# Fitting a nanobody to the helices and N-terminal stretch of MntR

How does one binder satisfy a surface where greasy side chains lie among charged ones, next to a strand whose backbone offers hydrogen bonds? That is the chemical problem at this site on MntR, a transcriptional regulator from Methanomicrobiales. All the structures and outcomes here are computed, by predicting each complex and scoring its interface, and none is measured.

The target sequence: MDPIPQASYNHRLTMKEEDYLEAILNVSLTKGYAKSRDVAVELDVGPSSVGEMFAKLDKKGLVVYRKYEGVTLTESGRIIAEQVKFRHDVLVEFLEMVGVPGDIANKDACFMEHELSTVTIQKIREFVAAKKQK

The starting nanobody: QVQLVESGGGLVQAGGSLRLSCAASGFDLSGFSTRWYRQAPGKEREWVAAINAFSGKTYYADSVKGRFTISRDNAKNTVYLQMNSLKPEDTAVYYCNVFQLSDNSEILDYWGQGTQVTVSA

The predicted pose of the binder on its target:
Amino acid sequence: MDPIPQASYNHRLTMKEEDYLEAILNVSLTKGYAKSRDVAVELDVGPSSVGEMFAKLDKKGLVVYRKYEGVTLTESGRIIAEQVKFRHDVLVEFLEMVGVPGDIANKDACFMEHELSTVTIQKIREFVAAKKQK
Amino acid sequence: QVQLVESGGGLVQAGGSLRLSCAASGFDLSGFSTRWYRQAPGKEREWVAAINAFSGKTYYADSVKGRFTISRDNAKNTVYLQMNSLKPEDTAVYYCNVFQLSDNSEILDYWGQGTQVTVSA
Repeated sequence: MDPIPQASYNHRLTMKEEDYLEAILNVSLTKGYAKSRDVAVELDVGPSSVGEMFAKLDKKGLVVYRKYEGVTLTESGRIIAEQVKFRHDVLVEFLEMVGVPGDIANKDACFMEHELSTVTIQKIREFVAAKKQK
Repeated sequence: QVQLVESGGGLVQAGGSLRLSCAASGFDLSGFSTRWYRQAPGKEREWVAAINAFSGKTYYADSVKGRFTISRDNAKNTVYLQMNSLKPEDTAVYYCNVFQLSDNSEILDYWGQGTQVTVSA
């Protein structure tokens, strides 16, 4: 036996799915789970949209969804959510450093994080870190 | 060519220690989240530990918390699992896994071949 496992997961996430995972992580910080209403408020979306997305993410193995209660992140979902949040936080910090007000920086970071490559985010992070040490 | 190779498995008495290694080639591990899974005969594969790509934050399954430590050596492009206070129920094939959202929003889910850990009573 010697199959080298090249388990490729050809599952693509939409920008909206990424936003939901980030929101679930943010809402979950205190209790370890996210209620549907809190996610709806965080994302400014309707309750039916939240339920539909929770079910989709559950099917993908990224959350555990309990209808009428909310969701918890799976360990796979947490990894993805934290990756998205990390990209968001790096970009917010950069935008604020160049003078963009916090609420605008947050909104613009949301758009940028879906489009920028990992290399670009890494370079921005290095720039921010170097600037803070001066 | 992306490759993950686990090593460090073997036979050890209960209460003993082992350190597993997961060496990567063809890509830089520091940019990827890395996980350890294990599978005992006749059982489903279960998650053991993870280290995040960017923050370096670590997570553990309850069954190993306090006994196992995941770490990363970027200079050697290797992730480790230090396993202390080993118990017979820790006997399994241990797998290294890279799990990451790509720049194309695809989930990358790569596995190594596994290394056998056997803990005798």

Numbering runs sequentially along each chain and follows no antibody scheme. At the start, the binder's CDR1, CDR2 and framework meet the target helix carrying E75, I79 and E82. CDR3 touches that helix too, and reaches across to target H11, R12 and L13. We compare each mutant with the running best, which is initially this starting design. Edits always refer to the binder.

## I107->L

Moving a branch point in CDR3 with I107->L gives a mutant that scores level with the running best. Both isomers pack against target L13 and make a backbone hydrogen bond with H11. Leucine gives up packing on target Y9 and L62 and picks it up on H11 and I80, which looks like an even trade. We stay with the starting design.

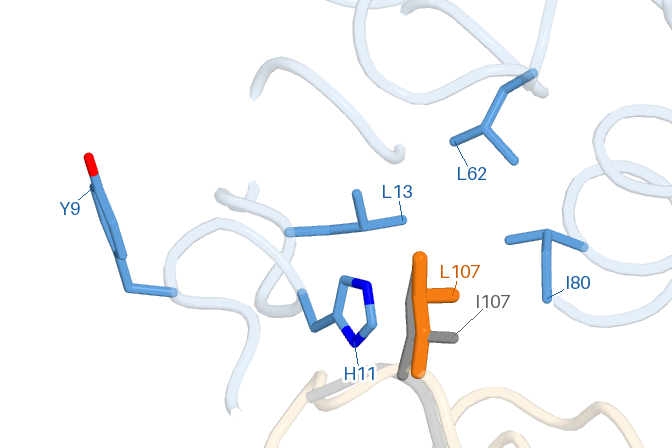
I107->L, with the old side chain in gray, the new one in orange, and target Y9, H11, L13, L62 and I80 in blue. Only one of the repeated predictions is pictured each time, with dashes for its possible hydrogen bonds; only those that persist from model to model count as bonds in the text.

## E106->Y

Next door, E106->Y scores above the running best and is carried forward. Glutamate forms a salt bridge with target R12. Tyrosine loses the charge but still lies against R12, and it adds target Y9. A broad ring can suit both an arginine and another aromatic, which may outweigh the ion pair. Elsewhere, binder F27 and F32 gain contacts near the target's N-terminus, while binder D103 and I107 stop packing on target T118 and Y9, respectively.

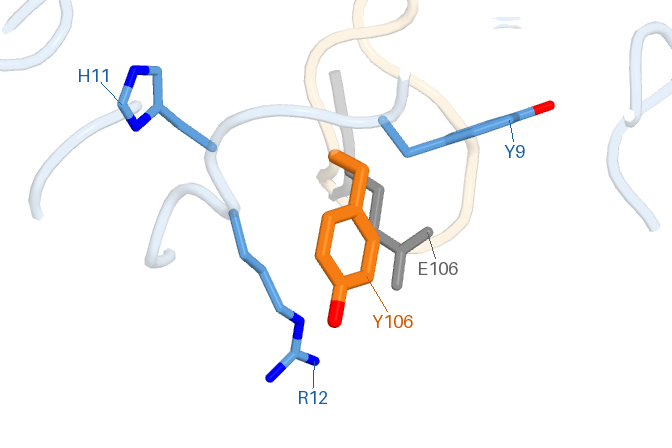
E106->Y beside target Y9, H11 and R12.

## R35->A

In CDR1, R35->A scores far below the running best. The arginine hydrogen-bonds to target S76 and rests against I79, serving both the polar and the greasy parts of that helix. Alanine is presumably too short for either job, though the prediction cannot place this mutant reliably. R35 stays.

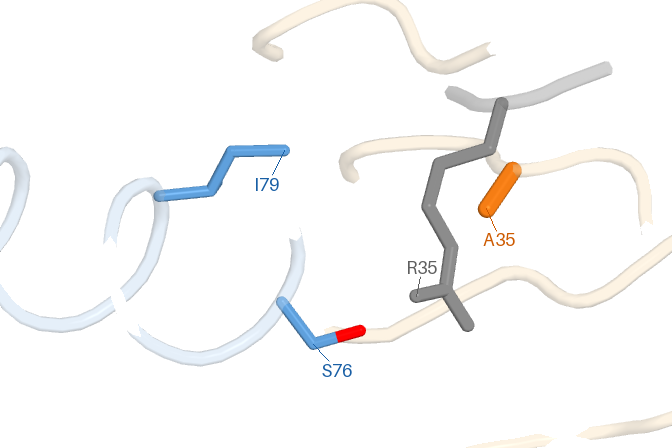
The site of R35->A, with target S76 and I79.

## F32->A

Removing a CDR1 ring with F32->A leaves the mutant scoring below the running best. Phenylalanine covers target P3 and I4, whereas alanine holds no consistent contact. Binder F27 and L108 also lose target I4. CDR3 makes some new contacts, but they apparently do not replace this hydrophobic cluster, so we keep F32.

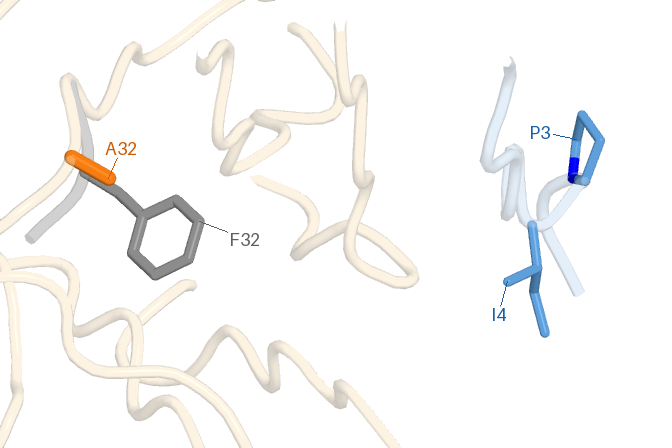
F32->A near target P3 and I4.

## S102->K

The CDR3 mutant S102->K scores far below the running best. Serine only grazes target Y9, yet with lysine there is no dependable model of the complex. So light a contact does not explain the loss. The loop may lack room for a long, charged side chain, but that is a guess. Serine remains.

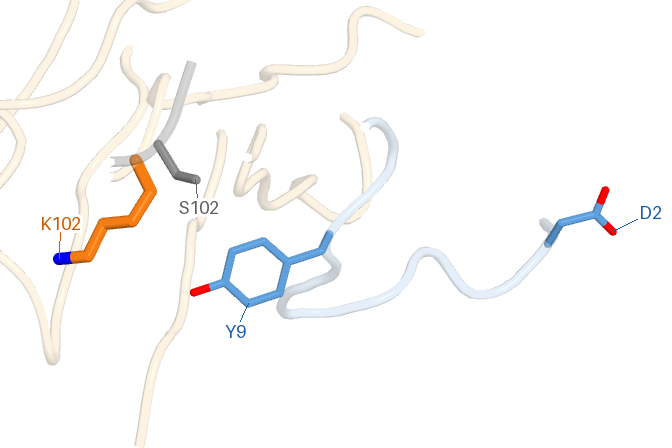
The site of S102->K, with target D2 and Y9.

## L101->T

With L101->T, also in CDR3, the design scores far below the running best. Leucine sits among target L13, E18 and I80, and its backbone hydrogen-bonds to Q83. The mutant's placement is uncertain. Threonine is shorter, polar and branched close to the backbone, so it probably cannot fill the same space. We keep leucine.

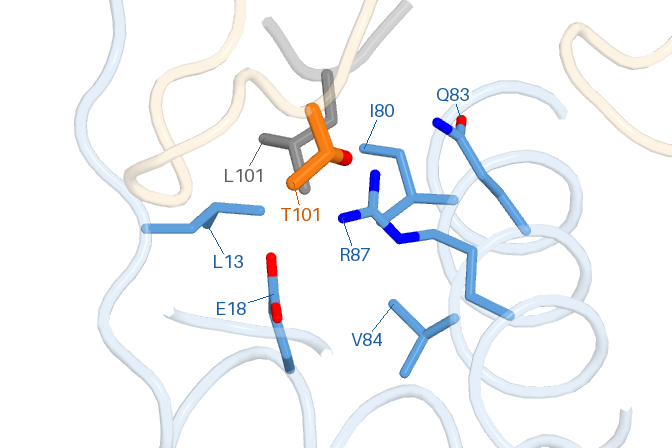
The site of L101->T among target L13, E18, I80, Q83, V84 and R87.

## D103->Y

Further along CDR3, D103->Y scores far below the running best. Aspartate lies against target S117 and hydrogen-bonds to both the backbone and the side chain of T118. Tyrosine yields no trustworthy arrangement. A compact carboxylate is well shaped to accept closely spaced hydrogen bonds, and a bulky ring is unlikely to reproduce them. D103 stays.

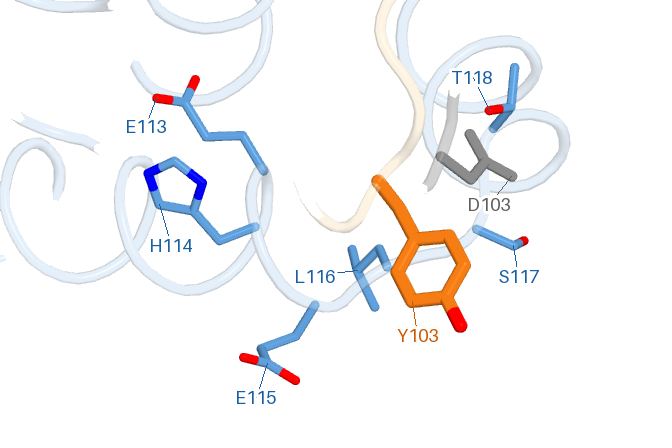
The site of D103->Y beside the target stretch from E113 to T118.

## I107->L alongside Y106

Made in the design carrying Y106, I107->L scores above the running best and is kept. Both residues pair their backbones with target N10 and H11. This time leucine retains target L62 as well as L13 while adding packing on H11 and I80, although binder F54 and L108 lose target Q122 and I4, respectively. What was a local trade is now a local gain, which suggests that an edit's value depends on its neighbors.

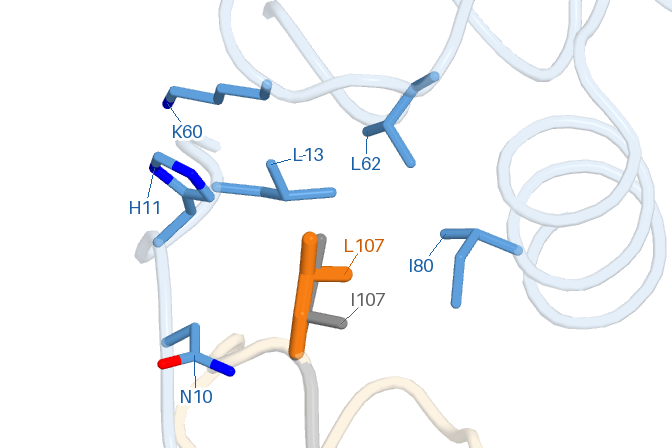
I107->L among target N10, H11, L13, K60, L62 and I80.

## Y106->Q

Replacing the ring with an amide, Y106->Q, scores below the running best. Glutamine touches target Y9 and R12 just as tyrosine does, so the partners alone do not account for the difference. A flat, rigid ring may simply cover them better than a flexible chain. Tyrosine stays.

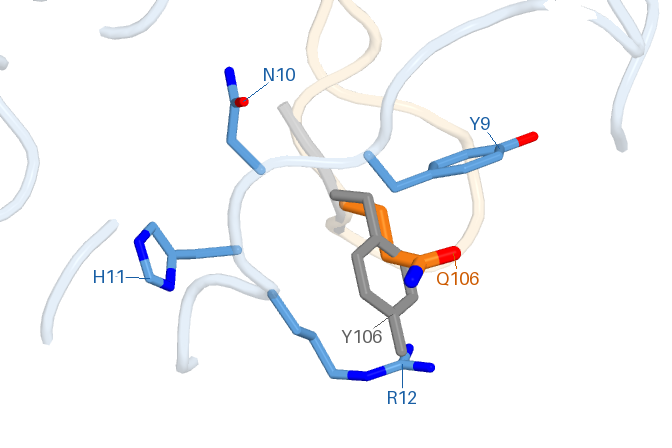
Y106->Q beside target Y9, N10, H11 and R12.

## F99->L

Near the base of CDR3, F99->L scores far below the running best. Leucine still meets target S76, I79 and I80. The losses appear elsewhere, as binder F27 lets go of target I4 and binder F32 of target P3 and I4. The larger ring may therefore support CDR1 as well as covering the helix. We retain F99.

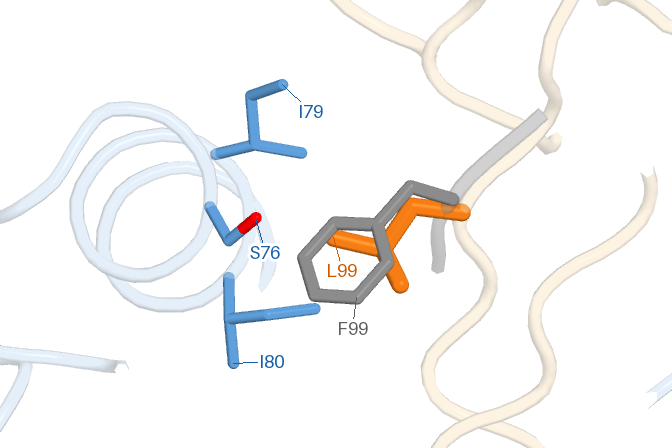
F99->L against target S76, I79 and I80.

## N104->G

Stripping a CDR3 side chain with N104->G produces a mutant scoring far below the running best. The backbone hydrogen bond to target R12 survives. However, binder F32, L108 and Y110 lose their packing on target P3, A7 and Q6, respectively. Glycine gives a backbone extra freedom, and a looser loop could plausibly hold the N-terminal stretch less well. Asparagine remains.

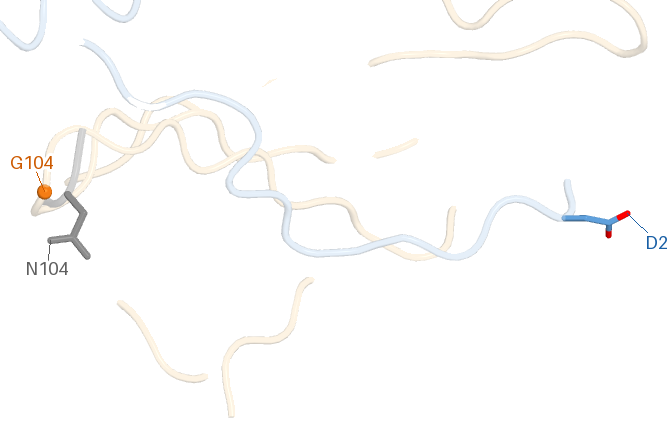
N104->G, shown with target D2.

## Q100->N

Shortening a CDR3 amide by one carbon, Q100->N, scores far below the running best. Glutamine only brushes target I80 and Q83, while asparagine forms a hydrogen bond to Q83. But the whole binder shifts. Its V2 and F27 lose target I4, which meets framework R45 and Y95 instead, and binder F32 loses target P3. Binder K57 gains a salt bridge to target E82. The new bonds seem not to repay the rearrangement, and the edit is dropped.

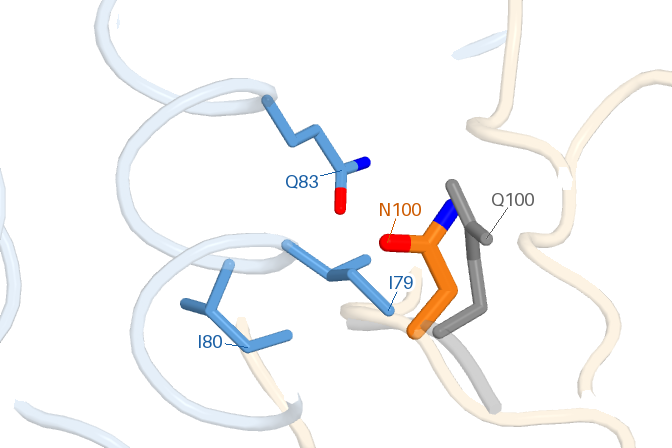
Q100->N near target I79, I80 and Q83.

## S105->V

In the middle of CDR3, S105->V scores far below the running best. Serine pairs its backbone with target L13 and hydrogen-bonds to E18. With valine, the prediction settles on no convincing complex. Valine has no hydroxyl to offer the carboxylate, and its branch may crowd the backbone pairing. We keep serine.

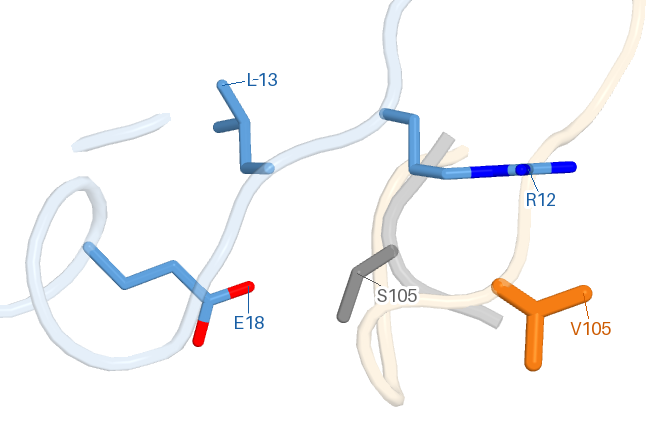
The site of S105->V, with target R12, L13 and E18.

## F27->L

Back in CDR1, the F27->L mutant scores far below the running best. Phenylalanine leans on target I4, but leucine finds no lasting partner. The binder moves, its V2 and F32 lose their packing near the target's N-terminus, and its F54 picks up target Q122. Hydrophobicity alone seems insufficient without the ring's reach and shape. F27 stays.

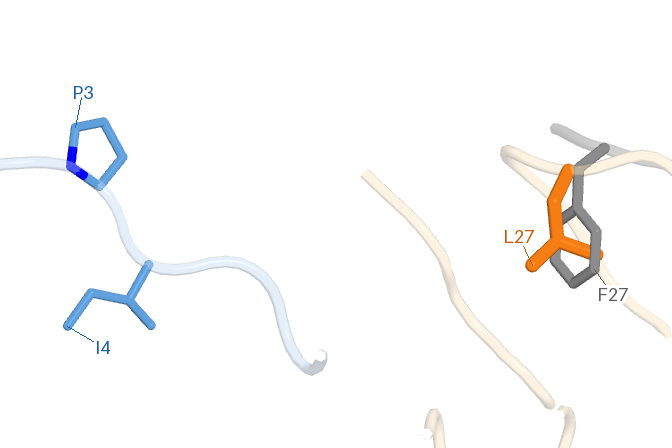
F27->L near target P3 and I4.

## S105->T

Adding a methyl group with S105->T scores far below the running best. Threonine could in principle keep serine's bonds to target E18 and the L13 backbone, yet this mutant cannot be placed with confidence. Valine and threonine both branch at the first side-chain carbon, so crowding or altered backbone preference fits the pair better than loss of the hydroxyl alone. Serine stays again.

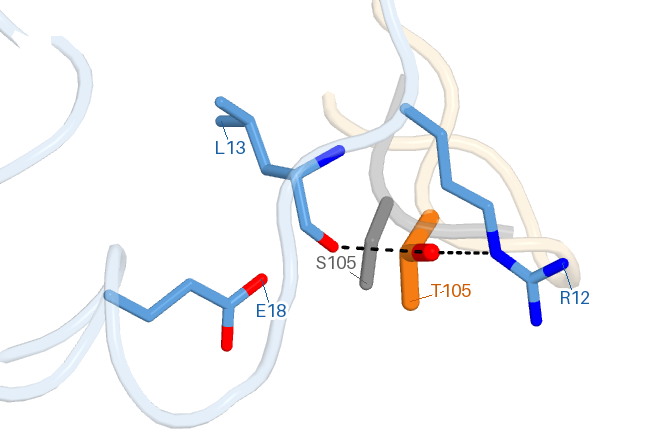
The site of S105->T, with target R12, L13 and E18.

## Q100->R

The longer, positively charged side chain of Q100->R scores above the running best, and we carry it forward. Like glutamine, arginine only skims target I80 and Q83, and it adds a light touch on T118. These contacts leave the gain unexplained. Its charge might complement acidic groups in the area, but it makes no salt bridge to the target.

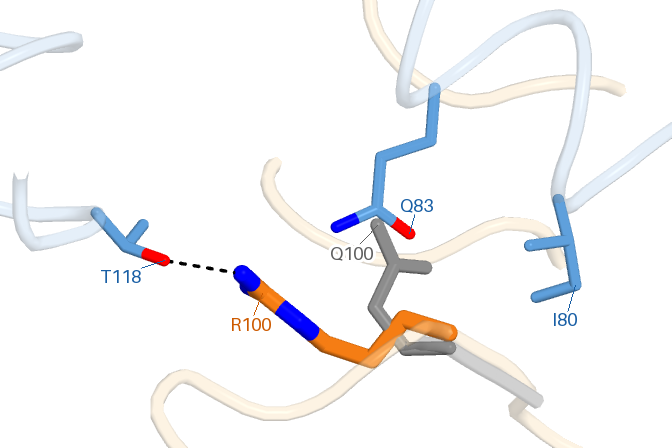
Q100->R near target I80, Q83 and T118.

## R100->F

An aromatic at the same position, R100->F, scores below the running best. Phenylalanine keeps the faint contacts with target I80 and Q83 but not T118. Binder F27 and F32 lose target I4, and binder S102 loses target Y9, while binder Y110 gains target P5. As with asparagine, this position seems to influence packing elsewhere. Arginine remains.

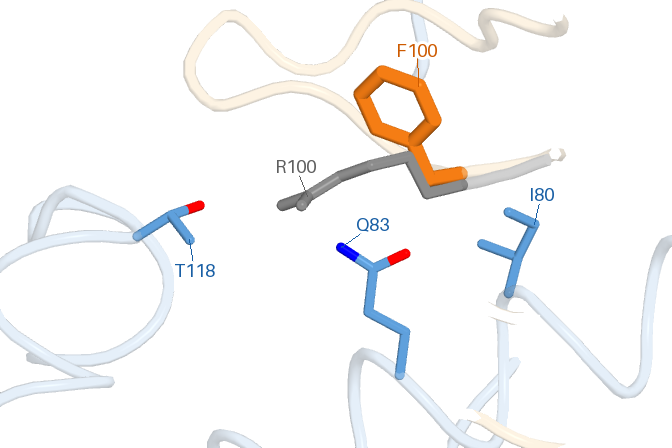
R100->F near target I80, Q83 and T118.

## Y106->L

Exchanging aromatic for aliphatic with Y106->L scores far below the running best. Leucine keeps target R12 but loses Y9. Binder V2 and F27 also come away from target I4, and binder F32 from target P3. Glutamate, glutamine and leucine have each scored below tyrosine, consistent with a preference for a ring spanning target Y9 and R12. We keep Y106.

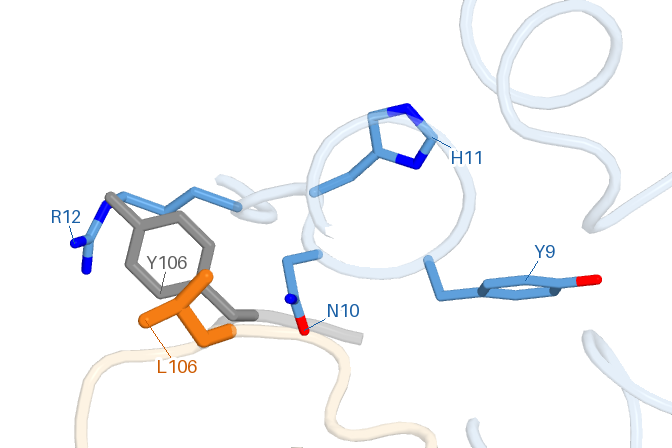
Y106->L beside target Y9, N10, H11 and R12.

## E106->Y, I107->L and Q100->R together

The overall best carries these three CDR3 edits. It scores far above the starting design, and its interface is predicted with confidence.

Its sequence: QVQLVESGGGLVQAGGSLRLSCAASGFDLSGFSTRWYRQAPGKEREWVAAINAFSGKTYYADSVKGRFTISRDNAKNTVYLQMNSLKPEDTAVYYCNVFRLSDNSYLLDYWGQGTQVTVSA

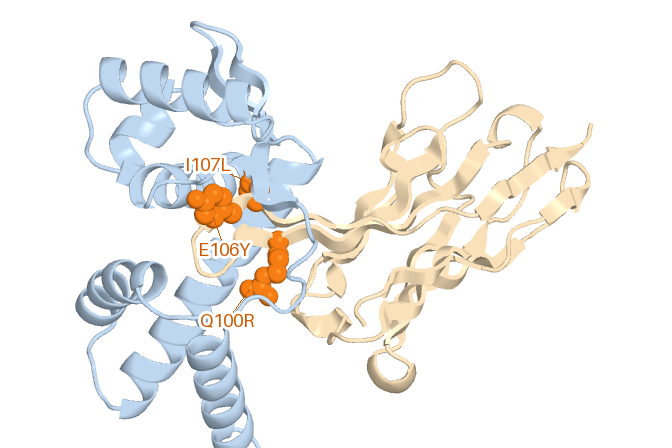
The whole final complex, with the target in pale blue, the binder in pale orange and the side chains that differ from the start as orange spheres.

## What MntR wants from a binder

The predictions favor a CDR3 that pairs its backbone with the target between S8 and L13 and fills the hydrophobic space alongside. That means leucines at binder positions 101 and 107, against target L13 and I80, and tyrosine at binder 106, across target Y9 and R12. The favored polar anchors are small, with binder S105 facing target E18 and binder D103 facing target T118.

Against the helix at target S76 and I79, the models prefer the long arginine at binder 35 and the ring at binder 99. Near the N-terminus they prefer the aromatic binder residues F27 and F32 around target P3 and I4, a cluster that frays in many lower-scoring mutants even when the edit lies elsewhere. Arginine is the best of the residues tried at binder 100, for reasons the contacts leave open.

For predicted binding, avoid swapping these aromatics for smaller side chains, shortening binder R35 or L101, or putting a branch next to the backbone at 105. The models also disfavor lysine at binder 102, tyrosine at 103 and glycine at 104. They favor keeping S102 and N104, whose side chains do little directly at the interface but may help hold CDR3 in the shape this target needs.